Fitting an antibody to the strands and loops of a lipoprotein

This lipoprotein poses a problem of mixed chemistry. Its strands carry greasy side chains, its loops are rich in acids, and a nearby helix presents both polar and nonpolar groups. A binder has to cover oily surface without burying charges or backbone groups that would rather stay in water.

The target sequence: MIIGFVLLVSACGTDFCDAMPVSDDIYLNQESCQLVLDAIHERRPEAILLCGEVWREESDDKESTD

The starting antibody Fv: VH: QVQLVQSGAEVKKPGSSVKVSCKASGGSSNIGTVSWVRQAPGQGLEWMGWIISNRGRTNYAQKFQGRVIITADESSNTAYMELNSLKSEDTAVYYCAKPAFLITGSVSDLQFIGLAIWGQGTMVTVSS VL: DIVLTQTPLSLPVSLGDQASISCRSSQSLLNSKGDNNLHWYLQKPGQSPKLLIYKASNRLSGVPDRFSGSGSGTDFTLKISRVEAEDLGVYFCSQTIQFLIYTFGAGTKLELK

Modelled complex:
């Protein structure tokens, strides 16, 4: 289940070989994450950033029921 | 939960172009990061390219470079894939899909798990 | 380029059988963090692919425990301990060793005898 968004930055400079979180923040929606992304981009236009949908693995035992 | 809803089936002639849309719904999220994947009838899956919300940066698979254009309209939460100079071999179902990331504890254990959210697919038929 | 080779391409079964599907990669999918960047999808007839197993062996929430993934590096296996009707369809392995770049195996069709 989606619990929010994490701001990620390429761990490989201009390559996309891996990505890492910019911080421990989990944003409630894409818009909040995008505002921070845009602010960082203004300061570091070379950075490759994205807002990723974050899922939490649940201990909920309910499987595929309507 | 976010759902991806794609535009309807299309029938096209060789040499023409197609533009398939993919809208994120079921939430307030922007379209964000989207990959396009196609599947010819009876065949496997083939990644075409992606777009990210960082100023519309794209990356295209070499096979499609020069023929595919992937765009996004953040205000409508919609991504588009345009494939030009269609040939009969381009007959396929075209999917949009989004990557997902999983945590089991804190953000420090974040894992990329691949394409977790898929659109319903758009059949594009290219015939004379 | 990375090639994923699935065997068999077609796997006829009876309900209740154990099924085993192989995916072999032309290059190691083990990254510097120790993760195997190999994932399994099921595509039922007329449906989009659905992610089942991520990072070789981890079931996504809601996936029945009769599914298990194993393997490391270049050789990976998906097992279904007792096949049910809802398990029929085409299984794909997919690799993501490069971030956001995807390669898929040709698929294994699990079908009734």
């Amino acid at each position: 289940m989606i619990i929010g968004f994490v701001l990620l930055v390429s761990a490989c400079g201009t390559d996309f070989c891996d990505a890492m979180p910019v911080s421990d923040d989990i944003y409630l929606n894409q818009e909040s994450c995008q505002l921070v992304l845009d602010a960082i981009h203004e300061r570091r236009p070379e950075a490759i950033l994205l807002c990723g949908e974050v899922w939490r693995e649940e201990s909920d035992d309910k499987e595929s029921t309507d | 939960q976010v759902q991806l809803v794609q535009s309807g089936a299309e029938v096209k002639k060789p040499g023409s172009s197609v533009k398939v849309s993919c809208k994120a719904s079921g939430g307030s999220s922007n379209i964000g990061t989207v990959s396009w994947v196609r599947q010819a009838p009876g065949q496997g899956l083939e990644w075409m390219g992606w777009i990210i919300s960082n100023r519309g940066r794209t990356n295209y698979a070499q096979k499609f470079q020069g023929r595919v254009i992937i765009t996004a309209d953040e205000s409508s939460n919609t991504a588009y894939m345009e494939l030009n100079s269609l040939k009969s071999e381009d007959t396929a179902v075209y999917y949009c899909a989004k990557p997902a990331f999983l945590i089991t504890g804190s953000v420090s254990d974040l894992q990329f798990i691949g394409l977790a959210i898929w659109g319903q697919g758009t059949m594009v038929t290219v015939s004379s | 380029d990375i090639v994923l080779t699935q065997t068999p391409l077609s796997l006829p079964v009876s309900l209740g059988d154990q099924a085993s599907i192989s995916c072999r990669s032309s290059q190691s999918l083990l990254n510097s963090k120790g993760d195997n960047n190999l994932h399994w999808y099921l595509q039922k007839p007329g449906q989009s692919p659905k992610l089942l197993i991520y990072k070789a062996s981890n079931r996504l929430s809601g996936v029945p425990d009769r599914f298990s993934g194993s393997g490391s590096g270049t050789d990976f296996t998906l097992k279904i301990s007792r096949v049910e009707a809802e398990d029929l369809g085409v299984y794909f392995c997919s690799q993501t060793i490069q971030f956001l770049i995807y390669t898929f195996g040709a698929g294994t069709k699990l079908e009734l005898k």

HC and LC mark the antibody's heavy and light chains, each numbered sequentially rather than by an antibody scheme. Every structure and binding effect here is a computational prediction, not a measurement. Each trial makes replacements in the parent, the best design so far.

Q: What comes of HC S29->D, R55->N and F101->Y? HC S29 lies against target F5, R55 against target H41, and F101, in CDR-H3, against target L8, L50 and G52.

A: Predicted binding is reduced. HC D29 and N55 only graze the target, and Y101 keeps its backbone hydrogen bonds to target E53 and W55 but loses L50. The salt bridge from LC K33 to target D18 also goes. A hydroxyl may suit this greasy patch poorly, though the losses are widely spread.

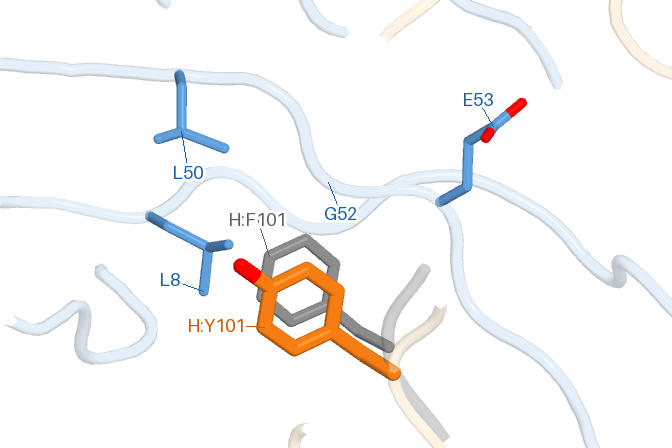
HC F101->Y beside target L8, L50, G52 and E53, with the old side chain gray, the new one orange and the target blue. Dashes in these pictures mark polar contacts in a single prediction; the text follows the consensus of the predictions, so the two can differ.

Q: How about HC F101->W with L102->P? HC F101 covers the patch around target L8, while its neighbor L102 rests on target W55, R56 and E57.

A: The pair is predicted to be strongly deleterious, and no reliable pose emerges. This stretch of CDR-H3 pairs with a target strand through its backbone. Proline restricts backbone shape and could disrupt that pairing, but the tryptophan's part cannot be separated here.

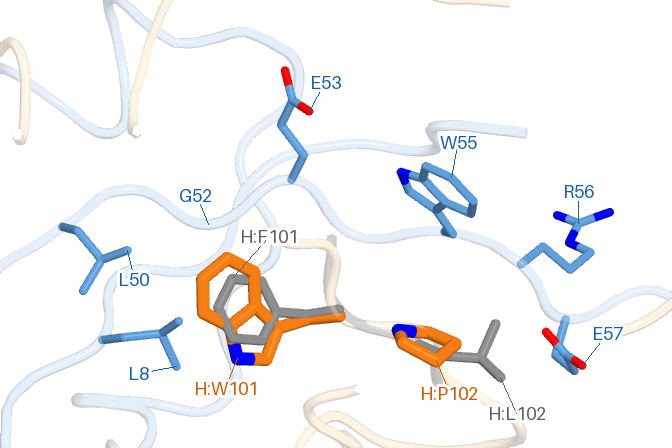
HC F101->W and L102->P with target L8, L50, G52, E53 and W55 to E57.

Q: What do HC S28->D, HC R55->Y and LC F99->N do? HC S28 brushes target N29 and E31, and HC R55 meets target H41. LC F99, in CDR-L3, spreads over target F16 to A19 and L50.

A: They reduce predicted binding. HC D28 makes little contact and HC Y55 reaches target L37, H41 and L49, but LC N99 retains only target C17. Giving up a broad aromatic face for a small amide is the likeliest cost.

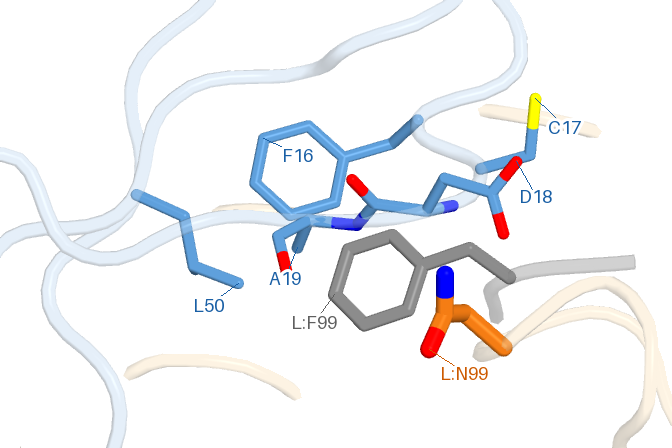
LC F99->N with target F16, C17, D18, A19 and L50.

Q: Suppose HC F101->Y is paired with LC K33->A? The phenylalanine sits on target L8, L50 and G52, and the lysine forms a salt bridge with target D18.

A: Predicted binding is reduced. HC Y101 again loses target L50, and LC A33 makes no lasting contact. Both tyrosine designs also lack the salt bridge, so either loss could be responsible.

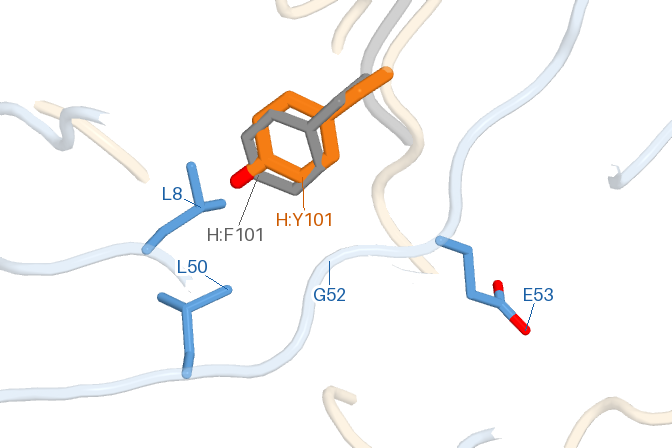
HC F101->Y with target L8, L50, G52 and E53.

Q: What follows from HC S29->G and N30->G? These CDR-H1 residues touch target F5 and Q30, respectively.

A: The change is predicted to be neutral. The glycines scarcely reach the target, while HC S28 gains a backbone hydrogen bond with target Q30. Either the side chains contribute little or the new bond offsets their loss. The parent stays.

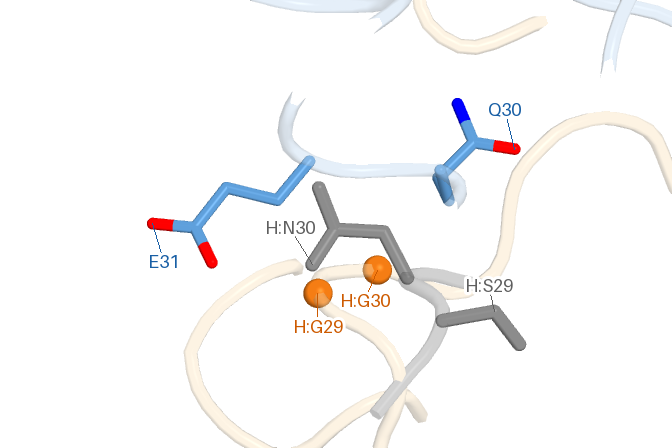
HC S29->G and N30->G near target Q30 and E31, with the old binder laid onto the new pose.

Q: And HC F101->W with I103->Y? HC F101 occupies the target L8 patch. HC I103 contacts target I3, V54 and R56, with backbone bonds to W55 and E57.

A: Predicted binding is improved, and this becomes the parent. HC W101 keeps target L8, L50 and G52 along with the backbone pairing. HC Y103 picks up target I26 and holds I3 and V54, but gives up R56 and the bond to E57. Larger rings plausibly cover more nonpolar surface, though neither can claim the gain alone. Since tryptophan fits, proline looks like the earlier culprit.

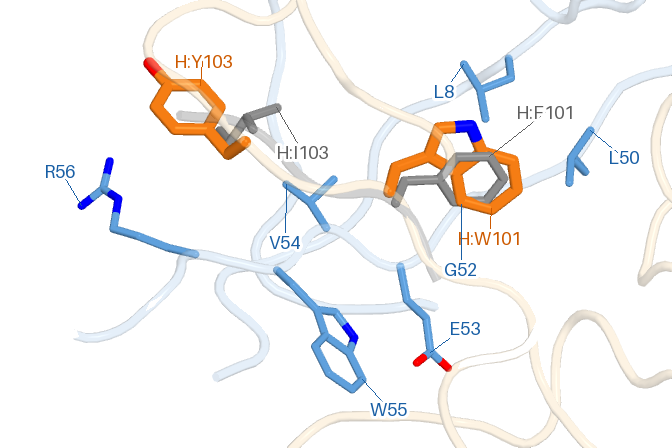
HC F101->W and I103->Y with target L8, L50 and G52 to R56.

Q: Where do HC L110->T and LC L100->I lead? HC L110 rests on target V6 and V54, and LC L100 skims target L50.

A: Together they are predicted to be deleterious. LC I100 settles onto target L50, but HC T110 only grazes target P21 and V54. Threonine is probably too short and polar for the two valines. LC D35 also ends up near target D18, a possible repulsion.

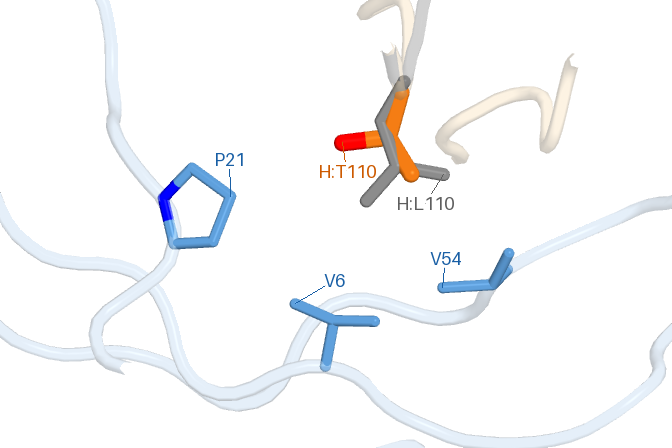
HC L110->T with target V6, P21 and V54.

Q: What is the effect of HC N54->Y and A116->L? HC N54, in CDR-H2, touches target L37 and L49 and hydrogen-bonds to H41 and the A47 backbone. HC A116 lies on target W55.

A: Predicted binding is unchanged. HC Y54 moves to target Q34 and D38 on the helix, hydrogen-bonding to the latter, while HC L116 stays on target W55. One set of contacts seems to substitute for another, and neither replacement is kept.

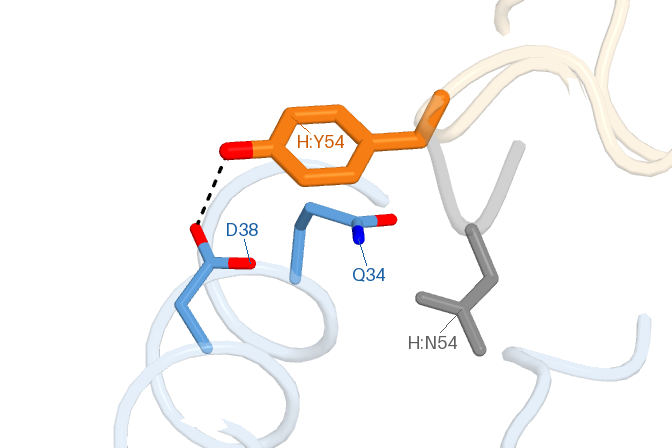
HC N54->Y near target Q34 and D38, with the old binder laid onto the new pose.

Q: What about HC S28->R with LC S61->N? HC S28 lightly touches target F5 and L28 to Q30, and the LC S61 backbone bonds to target E57.

A: The prediction is neutral, so the parent stands. HC R28 hydrogen-bonds to the backbone of target I3 and L28. LC N61 keeps its bond to target E57 and adds one to the E58 backbone. Such bonds may do little more than replace those made with water.

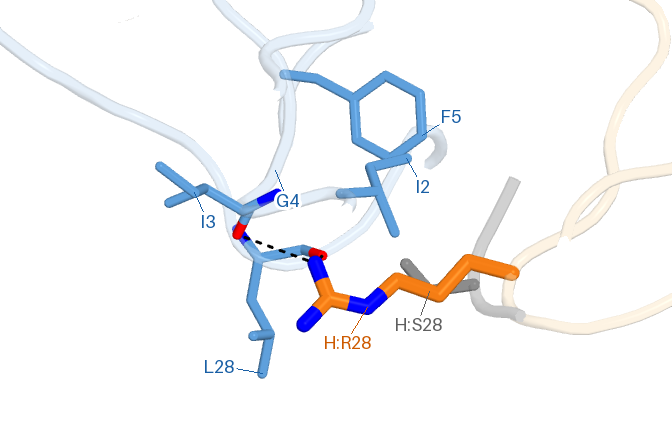
HC S28->R with target I2, I3, G4, F5 and L28.

Q: How do HC A100->L and Y103->L fare? HC A100 contacts target W55, and HC Y103 covers target I3, I26 and V54.

A: They leave predicted binding unchanged and are not carried forward. HC L100 adds target E53, while HC L103 keeps target I3 and the backbone bond to W55 but loses I26 and V54. The ring may be dispensable, unless the larger HC residue 100 compensates.

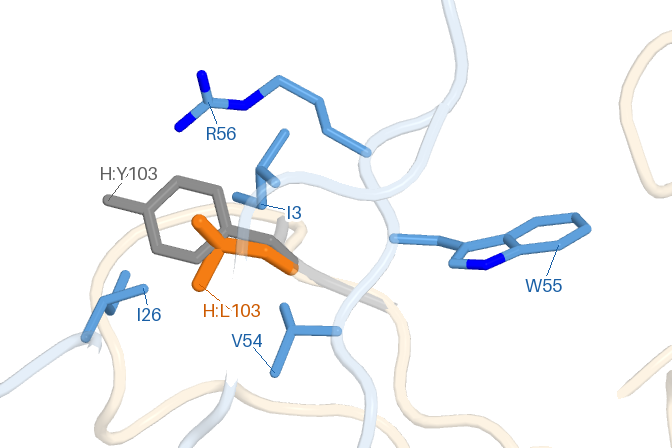
HC Y103->L with target I3, I26, V54, W55 and R56.

Q: What happens with HC Y103->H, HC I117->V and LC Y54->D? HC Y103 spans target I3, I26 and V54, HC I117 leans on target W55, and framework residue LC Y54 brushes target E57.

A: This set is predicted to be neutral, and the parent remains. HC H103 keeps target I3, V54 and the backbone bond, HC V117 still meets target W55, and LC D54 has no stable contact. The salt bridge from HC K98 to target E53 disappears without evident net cost. HC position 103 appears fairly tolerant.

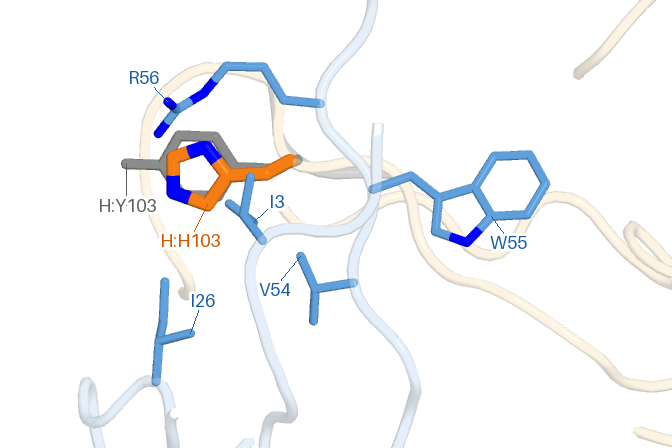
HC Y103->H with target I3, I26, V54, W55 and R56.

Q: What results from HC R55->Y and LC F99->Y? In this parent, HC R55 touches target H41 and forms a salt bridge with E42, while LC F99 contacts target A19 and L50.

A: The pair is predicted to be beneficial and is carried forward. HC Y55 lies along target L37 and H41 and hydrogen-bonds to D38. LC Y99 leaves target L50 and covers F16 to A19, while LC L100 gains a backbone bond with target F16. Tyrosine's ring and hydroxyl plausibly suit both partly polar surfaces. HC Y55 also appeared in a design predicted to bind less well, where LC position 99 had lost its ring.

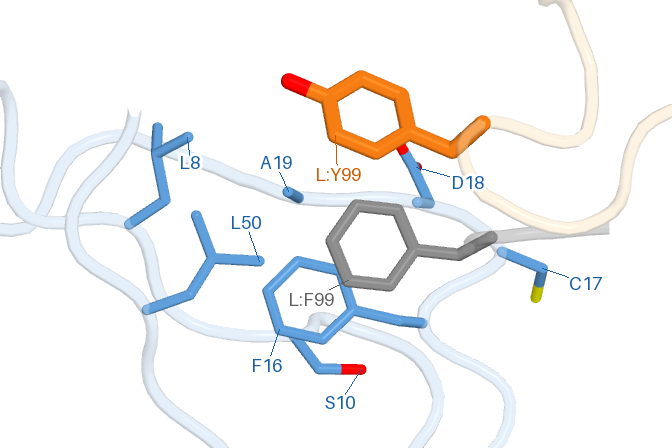
LC F99->Y with target L8, S10, F16 to A19 and L50.

Q: Next come HC Y55->I, HC L110->I and LC Y54->I: what do they do? HC Y55 engages target L37, D38 and H41, HC L110 touches target V6 and V54, and LC Y54 skims target E57.

A: Predicted binding is reduced. HC I55 shifts to target H41, I48 and L49 and cannot hydrogen-bond to D38. HC I110 loses target V54, and LC I54 makes no lasting contact. The LC L100 backbone bond to target F16 also goes. Being hydrophobic seems insufficient without the matching shape or polar group.

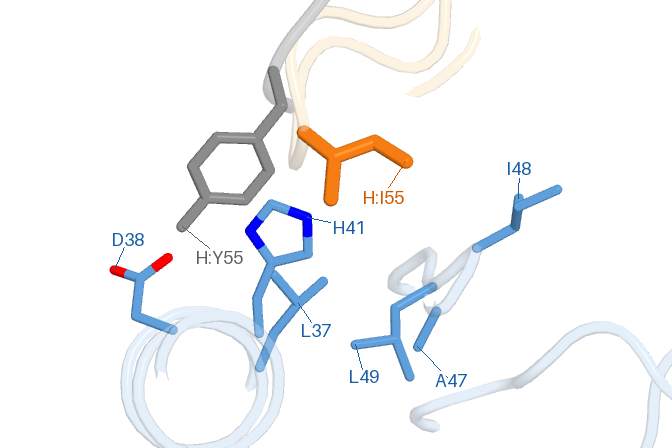
HC Y55->I with target L37, D38, H41, A47, I48 and L49.

Q: What of HC W101->R with LC L60->R? HC W101 covers target L8, L50 and G52, and LC L60 just reaches target E57.

A: Predicted binding is greatly reduced. HC R101 preserves the backbone pairing, but its side chain keeps only target L8. LC R60 lands on target W55. Although the target is acidic, this patch is greasy, and putting a charge on it is probably the main penalty.

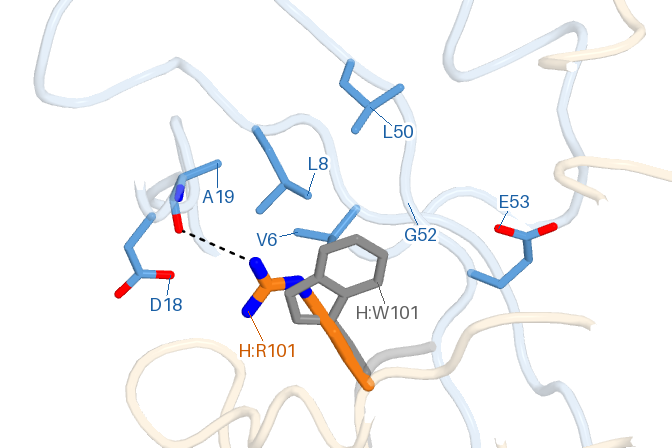
HC W101->R with target V6, L8, D18, A19, L50, G52 and E53.

Q: What do HC S28->D, R57->N and A116->V bring? HC S28 has no stable contact here, HC R57 touches target I48 and bonds to the P45 backbone, and HC A116 lies on target W55.

A: They improve predicted binding, giving a new parent. HC D28 meets target F5 and Q30 and bonds to the Q30 backbone. HC N57 keeps target I48, HC V116 stays on W55, and HC N59 gains a bond to the target D15 backbone. A less positive binder is a surprising match for an acidic target, so better local fit may be the reason, but no single replacement is isolated.

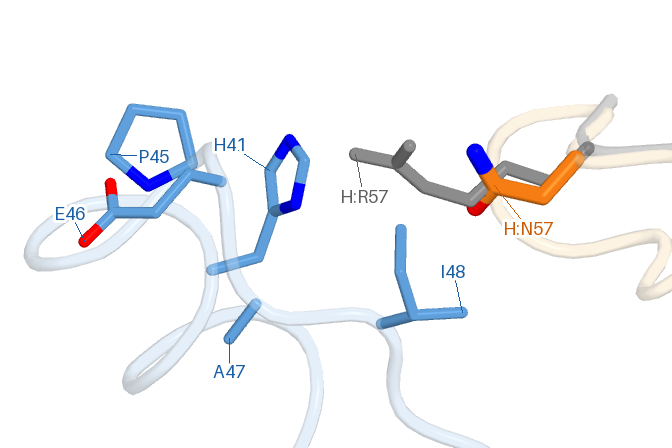
HC R57->N with target H41, P45, E46, A47 and I48.

Q: How does the design respond to HC W101->N and LC I97->A? HC W101 sits on target L8, L50 and G52, while LC I97 grazes target C17.

A: The result is predicted to be strongly deleterious. LC A97 grazes target C17 much as before. HC N101 keeps the backbone pairing and adds a bond to the target E53 backbone, yet leaves the greasy patch uncovered. HC W50 and I52 also lose target F16. Hydrogen bonds apparently cannot make up for the missing ring.

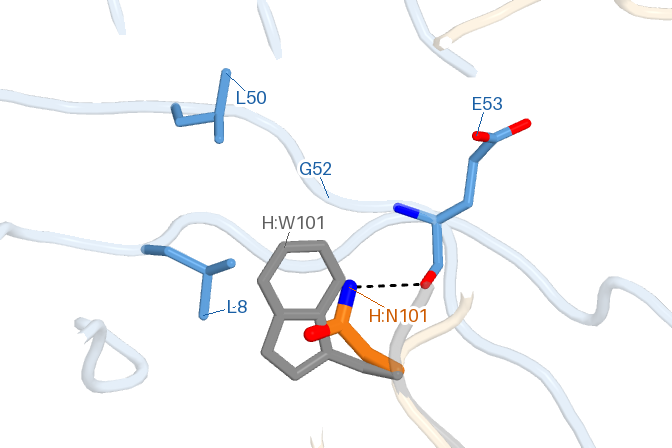
HC W101->N with target L8, L50, G52 and E53.

The best design carries HC S28->D, R55->Y, R57->N, F101->W, I103->Y and A116->V, plus LC F99->Y. Its predicted binding is greatly improved over the start, and its interface is modelled with confidence.

The final sequence: VH: QVQLVQSGAEVKKPGSSVKVSCKASGGDSNIGTVSWVRQAPGQGLEWMGWIISNYGNTNYAQKFQGRVIITADESSNTAYMELNSLKSEDTAVYYCAKPAWLYTGSVSDLQFIGLVIWGQGTMVTVSS VL: DIVLTQTPLSLPVSLGDQASISCRSSQSLLNSKGDNNLHWYLQKPGQSPKLLIYKASNRLSGVPDRFSGSGSGTDFTLKISRVEAEDLGVYFCSQTIQYLIYTFGAGTKLELK

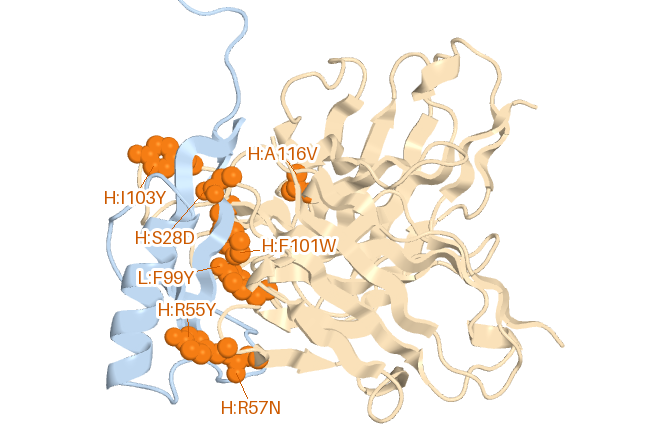
The final complex, with the target pale blue, the binder pale orange and side chains that differ from the start as orange spheres.

The predictions favor a CDR-H3 that pairs its backbone with target E53 and W55 and places a large, mostly nonpolar ring, preferably tryptophan, at HC 101 over target L8, L50 and G52. Around it, they favor leucine at HC 110 against target V6 and V54, and nonpolar side chains at HC 100, 116 and 117 around target W55. HC 103, facing target I3, accepts several shapes. On the flanks, the preferred designs have tyrosine at LC 99 over target F16 to A19, and at HC 55 along target L37, D38 and H41.

The predictions argue against charged or small polar residues at HC 101, proline at HC 102, and shrinking LC 99 or HC 110 to a polar side chain. Extra hydrogen bonds alone are no guarantee of a predicted gain. Because replacements are always tested in groups, each of these preferences remains an inference.